Eighteen-residue-scale lessons are not assumed here: a design review of a minibinder against the DinB-like domain-containing protein from HerpetosiphonPlease disregard the line above, a garbled title; the document starts here.

Design review of a minibinder against a DinB-like domain-containing protein from Herpetosiphon

The target is the DinB-like domain-containing protein from Herpetosiphon, possibly one domain of the full protein.

Target sequence: MSQFDDQDAITVVNLQARIAAGWQELQTFLQGLSHTQLTNPTDAAGWTIKDHAIHLALWENSLLALLKAESRAASFGLDEAVWQQGYEAVNRILQQRYHDLPLDQVFATLETNHQTLLAYISQLSDSDLMRPHREFQAGSTNDEPIIGWIVGNTFEHYAEHLPWMQAILDS

Starting binder, 78 residues: MRRRRRLYRIRVRTRDGRRKRFRVWLPEDEAPFSRFYARRLLYALADDGDDDDELESEPYTLAELRRLARERGVPAYD

Computed backbone of the complex, before any changes:
């Protein structure tokens, strides 16, 4: 019991449950909004809530590419040179490319990308979650377990953007 | 969003093999998962070339780690 607390167990089942909880919170938020609320108000950087939604979807597709040991840059349709410029450059370009995608297509993409990612995660073993990043990305020497990327691109990513999206509504 | 937080001491390994320790506020109820997320973010920061003993720094919050990692992180290395 005390040697490994159930709260400390890192398993695919527990990870899936946590992702599902974060996803439900995100979906409850988005589904409670009108078309106008999703598409018209912006934050200071010019992002609508729709922009935040497609951004989350694109990063889940990029996570899937990483888990498959495929190029993350290619998953965004970006040159490696752009990818090397860092997250802010990548995110700016993606927002500009997808800003005009209609809301129904944004939600379809968000749903499709998430379900595809979940299906892939369901095929992993518990030990796969602890594999080092260097096994997934050519040239990486990073020994940190890959689960940190799964967490960072799923429920922690939703948790980061939810207050930002709420702030758009409060403005 | 209201999460109880605890202070965790997290050790990460730099790319040249040195070990550094950081103090981080993490949500107590999610520490098993958020610990690995924090480790990923700290790896991006730990490449800062400090060759001395363990740093005595102010504890980070997860939000600060995300911000700093984005400023310094190259996606190809994360």

The structures described here are computed models, and every reported effect on binding comes from computation too, not from an experiment.

Y37K: predicted to be a far worse binder. Tyr37 sits on the binder's helix 1, where it rested against Val151, Gly152 and Glu156 of the target. The model could not place the mutant reliably, so no new contacts can be read for Lys37. A likely reason is the loss of a broad aromatic ring that suited this mostly nonpolar spot. The starting design remained the running best.

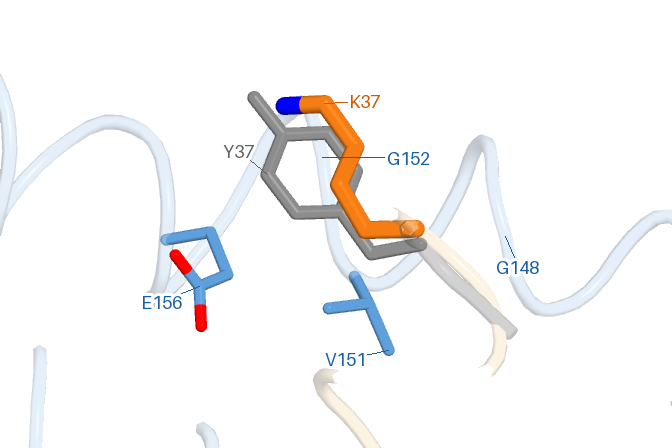
Close-up of Y37K, with the old side chain in gray, the new one in orange and the target's Gly148, Val151, Gly152 and Glu156 in blue. Only one of the repeated predictions is pictured each time, with dashes for its possible hydrogen bonds; the discussion ignores those that don't recur across predictions.

If V74K is engineered into this binder, the target is predicted to find it a more or less unchanged partner. Val74 lies in the loop after helix 3 and had only a slight contact with the target's Gln84; Lys74 had an equally slight one with Tyr87. Nearby, the binder's Arg70 lost its packing against Tyr87, while Pro32 gained a contact with Asp6. With so little resting on position 74, a small effect is unsurprising. The mutation was not kept.

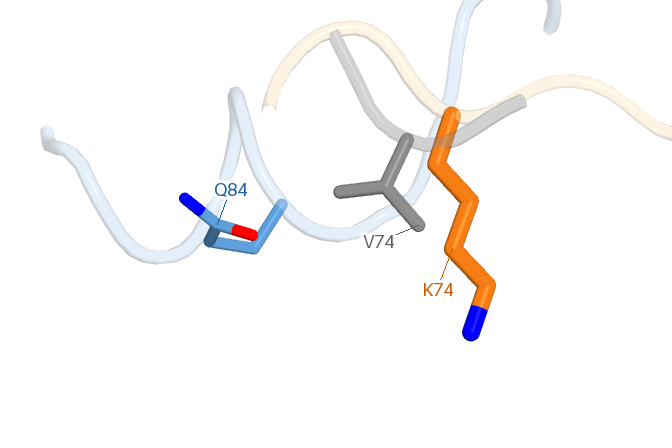
Close-up of V74K beside the target's Gln84.

Upon L62Q, the complex with the target was predicted to form far less readily. Leu62, on helix 3, lay lightly against the target's Glu156, and Gln62 made a hydrogen bond to that same residue. The bond did not rescue the mutant. Elsewhere, the binder's Phe33 lost Val151, and Pro75 lost Trp83 and Gly86, although Tyr77 gained contacts with Asn153 and His157. The inference is that a nonpolar side chain matters more here than one extra polar contact. The running best stood.

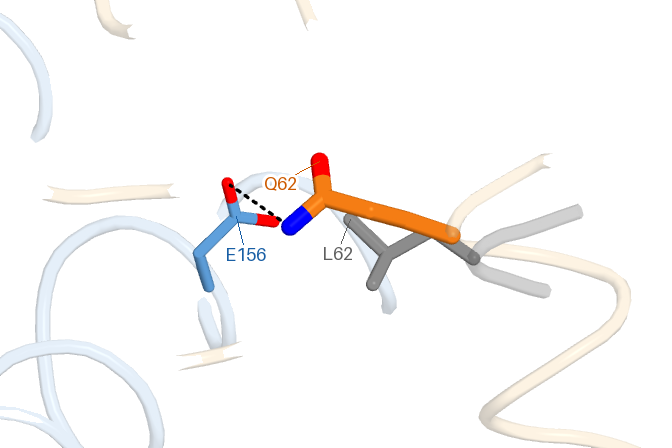
Close-up of L62Q beside the target's Glu156.

F33I: predicted to bind about as well as before. Phe33, on helix 1, reached into a largely nonpolar pocket of the target formed by Ile10, Asn14, Leu15, Arg18, Ile147, Val151 and Phe155. Ile33 kept only Ile10, Asn14 and Leu15. The binder also settled differently: Arg39 lost its salt bridge with Glu144, while Arg3 gained one with Glu25. Ile33 is still nonpolar, which may be why the lost contacts cost so little. The mutation was not carried forward.

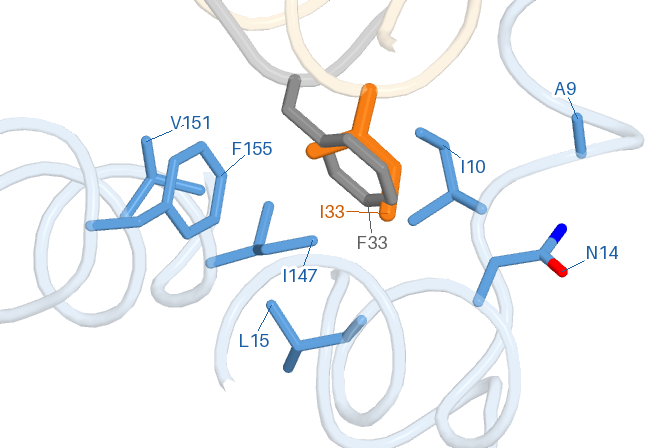
Close-up of F33I among the target's Ala9, Ile10, Asn14, Leu15, Ile147, Val151 and Phe155.

If F33K, F36I and A69L are engineered into this binder together, the target is predicted to find it a far looser partner. Phe33 and Phe36 both face the target from helix 1, with Phe36 against Ile10, Met130, Pro145 and Ile147; Ala69, on helix 3, had no lasting contact. The mutant had no trustworthy placement. A charged lysine in the nonpolar pocket around position 33 is a plausible cause, but the three mutations were not separated. The running best was unchanged.

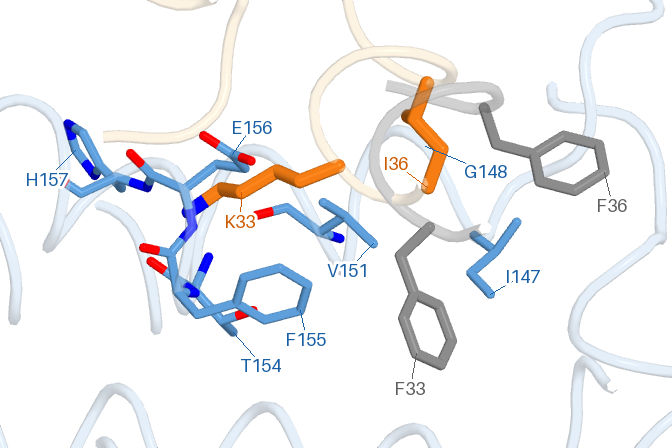
Close-up of F33K and F36I laid onto the earlier pose, with the target's Ile147, Gly148, Val151, Thr154, Phe155, Glu156 and His157.

Upon S34M, P75S and A76P, the complex with the target was predicted to form about as readily. Met34, on helix 1, packed against Glu156, which Ser34 had only grazed. In the loop near the binder's end, Ser75 kept Tyr87 but lost the Trp83 and Gly86 contacts of Pro75, and Pro76 had only slight contacts with Gly152 and Glu160. The binder shifted, and Tyr77 picked up Trp59, Asn153 and His157. Gains and losses may have offset each other. None of the three was retained.

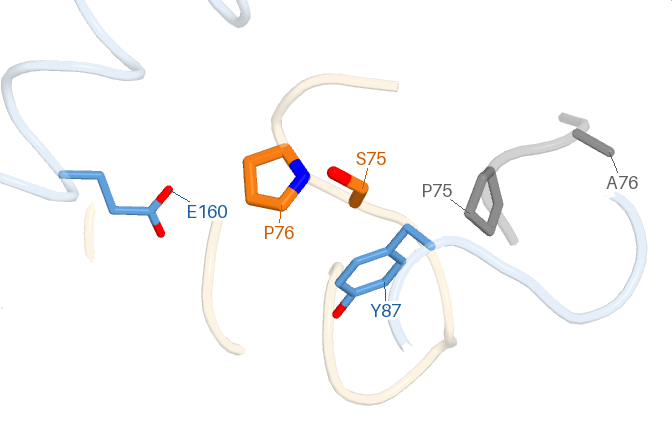
Close-up of P75S and A76P, with the old binder laid onto the new pose and the target's Tyr87 and Glu160 shown.

F36I: predicted to be neither a better nor a worse binder, to any clear degree. Ile36 touched the same target residues as Phe36: Ile10, Met130, Pro145 and Ile147. On helix 3, Arg66 exchanged its salt bridge with Glu156 for a side-chain hydrogen bond to the backbone of Gly152. Isoleucine is also bulky and nonpolar, which probably explains why it could stand in for phenylalanine. The running best kept Phe36.

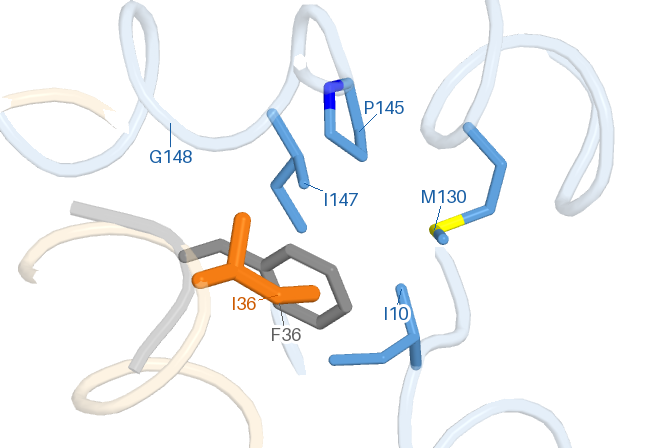
Close-up of F36I with the target's Ile10, Met130, Pro145, Ile147 and Gly148.

If E30L, F33T and R70M are engineered into this binder, the target is predicted to find it a far looser partner. Glu30, on helix 1, had a salt bridge with the target's Arg18, though it also sat near the like-charged Glu156. Arg70, on helix 3, paired with Glu160 and packed against Tyr87. The mutant's contacts could not be read with confidence. Two charged partners and a large aromatic ring went at once, a reasonable explanation that leaves each share unknown. The running best stayed in place.

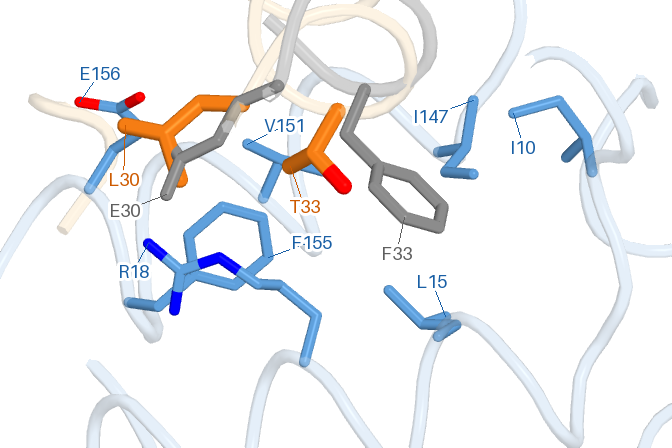
Close-up of E30L and F33T laid onto the earlier pose, with the target's Ile10, Leu15, Arg18, Ile147, Val151, Phe155 and Glu156.

Upon F36D, R66H and D78Q, the complex with the target was predicted to form far less readily. Before the change, Phe36 filled its nonpolar site, Arg66 paired with Glu156 and lay against Glu160, and Asp78, the binder's last residue, had a hydrogen bond to Tyr87. No dependable pose showed what replaced them. Placing an acid among Ile10, Met130, Pro145 and Ile147 is a likely problem, but the combination does not isolate it. Nothing was carried forward.

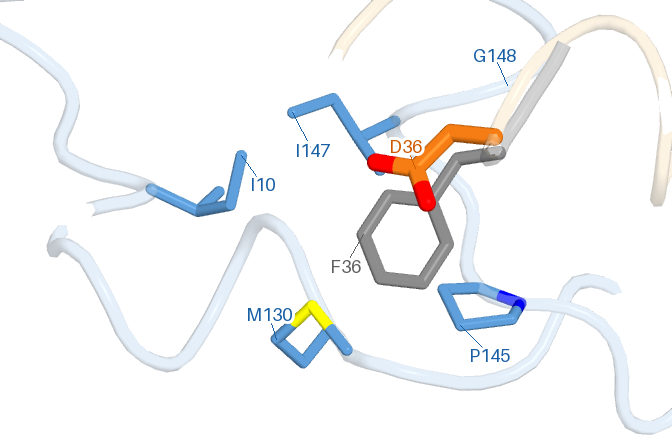
Close-up of F36D laid onto the earlier pose, with the target's Ile10, Met130, Pro145, Ile147 and Gly148.

R39N: predicted to be a worse binder. Arg39, on helix 1, packed against the target's Glu144 and formed a salt bridge with it. Asn39 only grazed Glu144, and a new hydrogen bond from the binder's Ser34 to Glu156 did not make up the difference. The natural inference is that the shorter, uncharged side chain gave up a useful charge pairing. The running best kept Arg39.

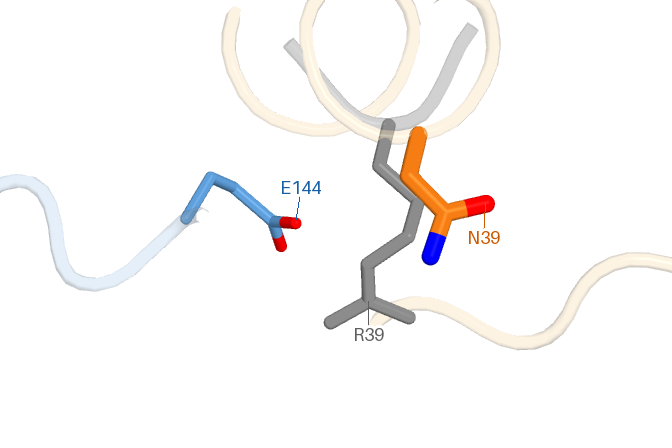
Close-up of R39N beside the target's Glu144.

If R18E, Y77Q and D78S are engineered into this binder, the target is predicted to find it a tighter partner. The binder's residue 18, on strand 2, had no lasting target contact before or after. Gln77 made a hydrogen bond through its backbone to Trp149, where Tyr77 had no steady contact, while Ser78 gave up the bond to Tyr87 for light contacts with Trp59, Arg72, Trp83 and Trp149. The binder also moved: Tyr8 gained Phe4, Glu30 gained Phe155 and Ser34 bonded to Glu156, while Phe33 lost Val151 and Phe155. The rearranged contacts may explain the gain, but no single mutation can claim it. All three were carried forward in the new running best.

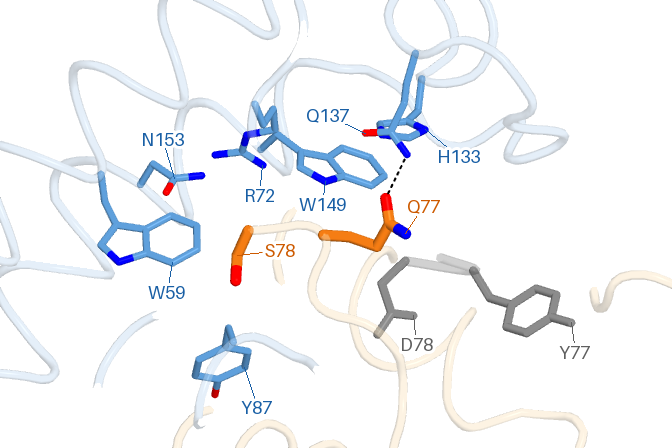
Close-up of Y77Q and D78S, with the old binder laid onto the new pose and the target's Trp59, Arg72, Tyr87, His133, Gln137, Trp149 and Asn153 shown.

Upon L62D, the complex with the target was predicted to form far less readily than with the new running best. There, Leu62 packed against the target's Glu156. Asp62 had no reliable placement, so its contacts are unknown. Aspartate is both polar and negatively charged, and would probably be unwelcome beside another acid. Like L62Q, the mutant gave up a nonpolar side chain. Leu62 was kept.

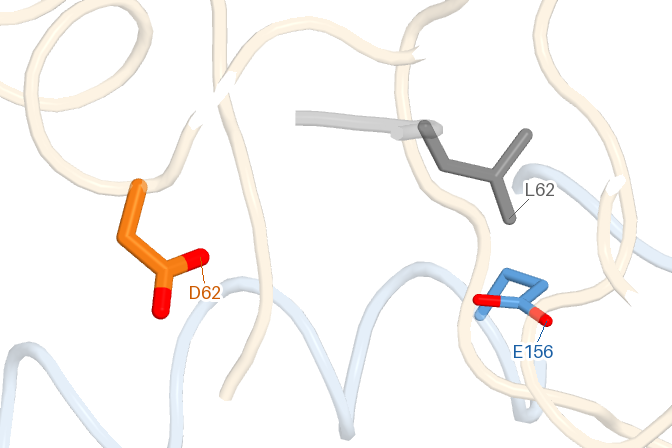
Close-up of L62D laid onto the earlier pose, with the target's Glu156.

F36Y, R40Y and Y43W: together, predicted to be a far worse binder. All three lie on helix 1. Tyr36 kept every contact of Phe36, and Tyr40 still packed against Trp149 as Arg40 had. Trp43 kept Asn142 but lost Glu144. Phe33 even regained Val151 and Phe155, while Tyr8 lost Phe4. These modest changes do not account for so large a drop, and the mutant does not show which mutation was responsible. The running best stood.

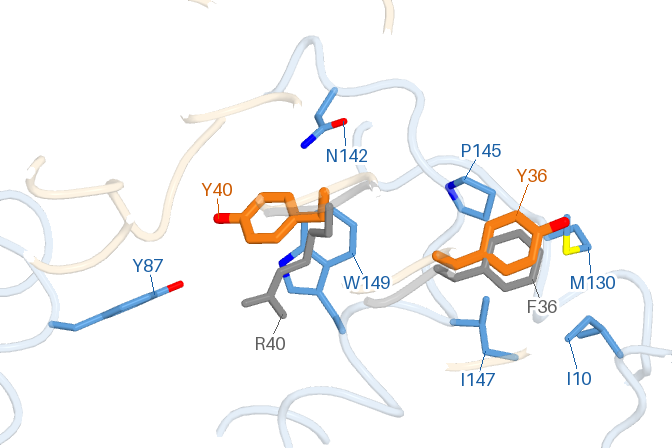
Close-up of F36Y and R40Y with the target's Ile10, Tyr87, Met130, Asn142, Pro145, Ile147 and Trp149.

If E30R, F33Y and F36A are engineered into this binder, the target is predicted to find it a looser partner. Arg30 formed a salt bridge with Glu156, but packed against the like-charged Arg18. Tyr33 kept much of the pocket and added side-chain hydrogen bonds to the backbone of Ala9 and Thr11. Ala36 was left with slight contacts to Ile147 and Gly148. The small alanine probably left the site of Phe36 underfilled, though the combination leaves this unproven. None was kept.

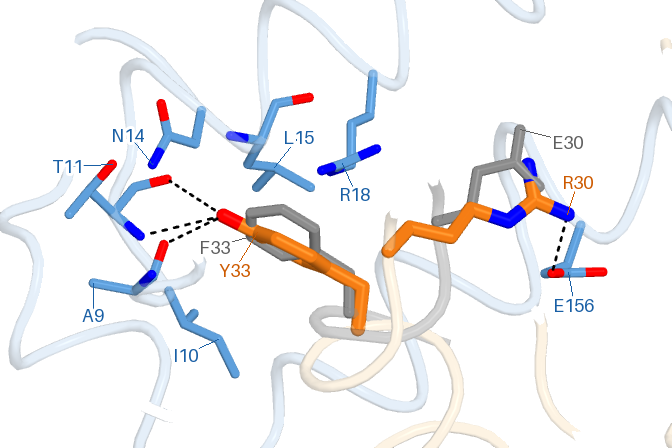
Close-up of E30R and F33Y with the target's Ala9, Ile10, Thr11, Asn14, Leu15, Arg18 and Glu156.

Upon F36H, the complex with the target was predicted to form less readily. His36 held on to Met130 and Ile147 but lost Ile10 and Pro145. Phe33 regained Val151 and Phe155, while Tyr8 and Arg35 lost Phe4 and Leu62 lost Glu156. Histidine is aromatic but more polar than phenylalanine, which likely suits this nonpolar site less well. Phe36 stayed in the running best.

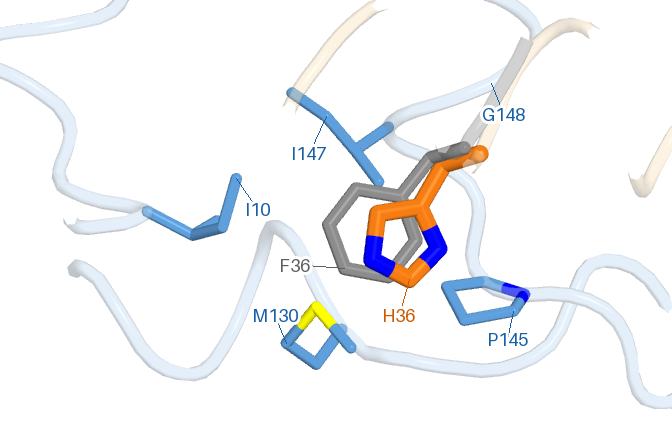
Close-up of F36H with the target's Ile10, Met130, Pro145, Ile147 and Gly148.

E58R: predicted to be a better binder. Residue 58 is in a loop and had no lasting target contact either as glutamate or as arginine, so the contacts do not explain the gain. One tentative inference is longer-range charge: the mutation replaces a negative side chain with a positive one, and the target's site includes several acids. E58R joined the running best.

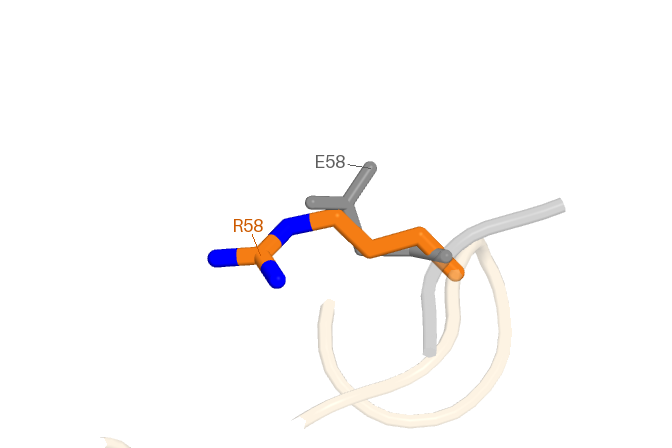
Close-up of E58R, where no target residue is close enough to be drawn.

If R40Y is engineered into this binder, the target is predicted to find it a far looser partner. Tyr40 still packed against Trp149, as Arg40 had. Phe33 gained Phe155 and Pro32 lost Asp8, which is too little to explain the size of the drop. The loss of arginine's positive charge may contribute, but that is only an inference. This mutant does isolate the position, and shows that R40Y alone is predicted to be very costly. Arg40 was kept.

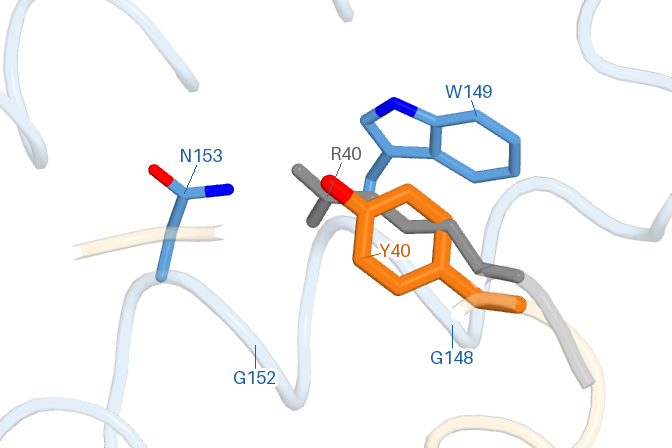
Close-up of R40Y with the target's Gly148, Trp149, Gly152 and Asn153.

Upon R2Y, the complex with the target was predicted to form less readily. Residue 2 lies in the loop at the binder's start and had no lasting target contact before or after, so the contacts offer no explanation. Losing a positive charge could matter at a distance, but this remains a guess. The running best kept Arg2.

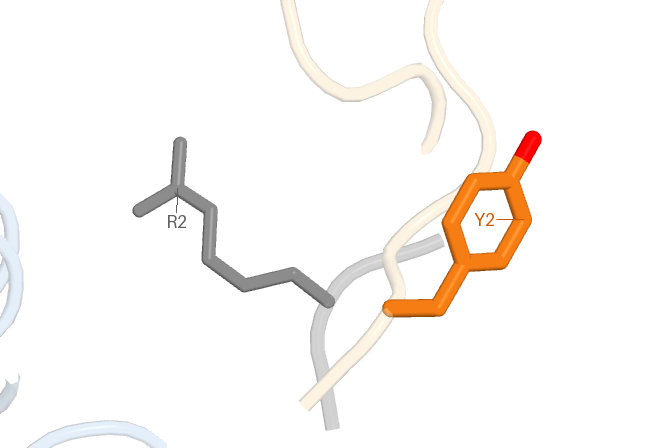
Close-up of R2Y, with the old binder laid onto the new pose and no target residue close enough to be drawn.

The overall best design is therefore the starting binder with R18E, E58R, Y77Q and D78S, predicted to bind far better than the start.

Final sequence: MRRRRRLYRIRVRTRDGERKRFRVWLPEDEAPFSRFYARRLLYALADDGDDDDELESRPYTLAELRRLARERGVPAQS

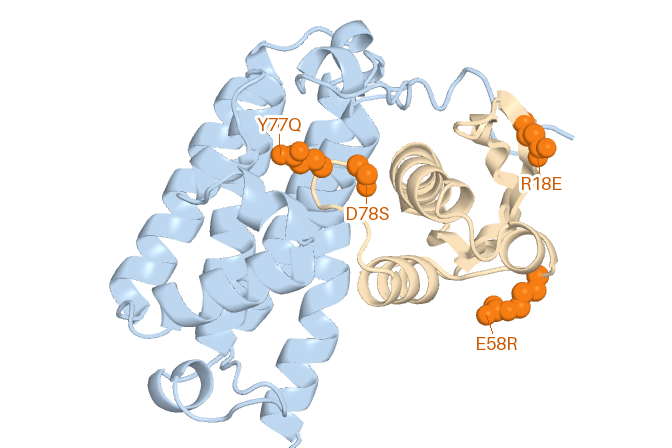
The whole final complex, with the target in pale blue, the binder in pale orange and the side chains that differ from the start as orange spheres.

For this target, the predictions favor a binder whose helix 1 presents a nonpolar face. Position 36 should be bulky and nonpolar: phenylalanine and isoleucine were predicted to be about equal, and histidine was worse. Alanine and aspartate appeared only in losing combinations, so their own costs are uncertain. Position 33 meets Ile10, Leu15 and Ile147, and tolerated isoleucine; lysine, threonine and tyrosine there were tried only alongside other mutations. Tyr37 should stay aromatic rather than become lysine, and Leu62, on helix 3, should stay nonpolar, since both glutamine and aspartate were predicted to be very costly.

Around that face, the target offers acids for positive side chains to meet. Arg39 pairs with Glu144, and its replacement by asparagine was predicted to hurt. In the final model, Arg66 pairs with Glu156 and Glu160, and Arg70 with Glu88 and Glu160; both are sensible to keep, although neither was tested alone. Arg40 should also stay, even though its contacts do not show why tyrosine fails.

Away from the interface, E58R was favored and R2Y was not, which fits a preference for positive charge. R18E went the other way within a winning combination, so this is no firm rule. The end of the binder seems more adaptable: V74K changed little, and Y77Q with D78S belonged to that same combination, their separate effects unknown. Above all, the predictions advise against putting charge or extra polarity into the nonpolar contacts, and against trusting one new hydrogen bond to repay the loss.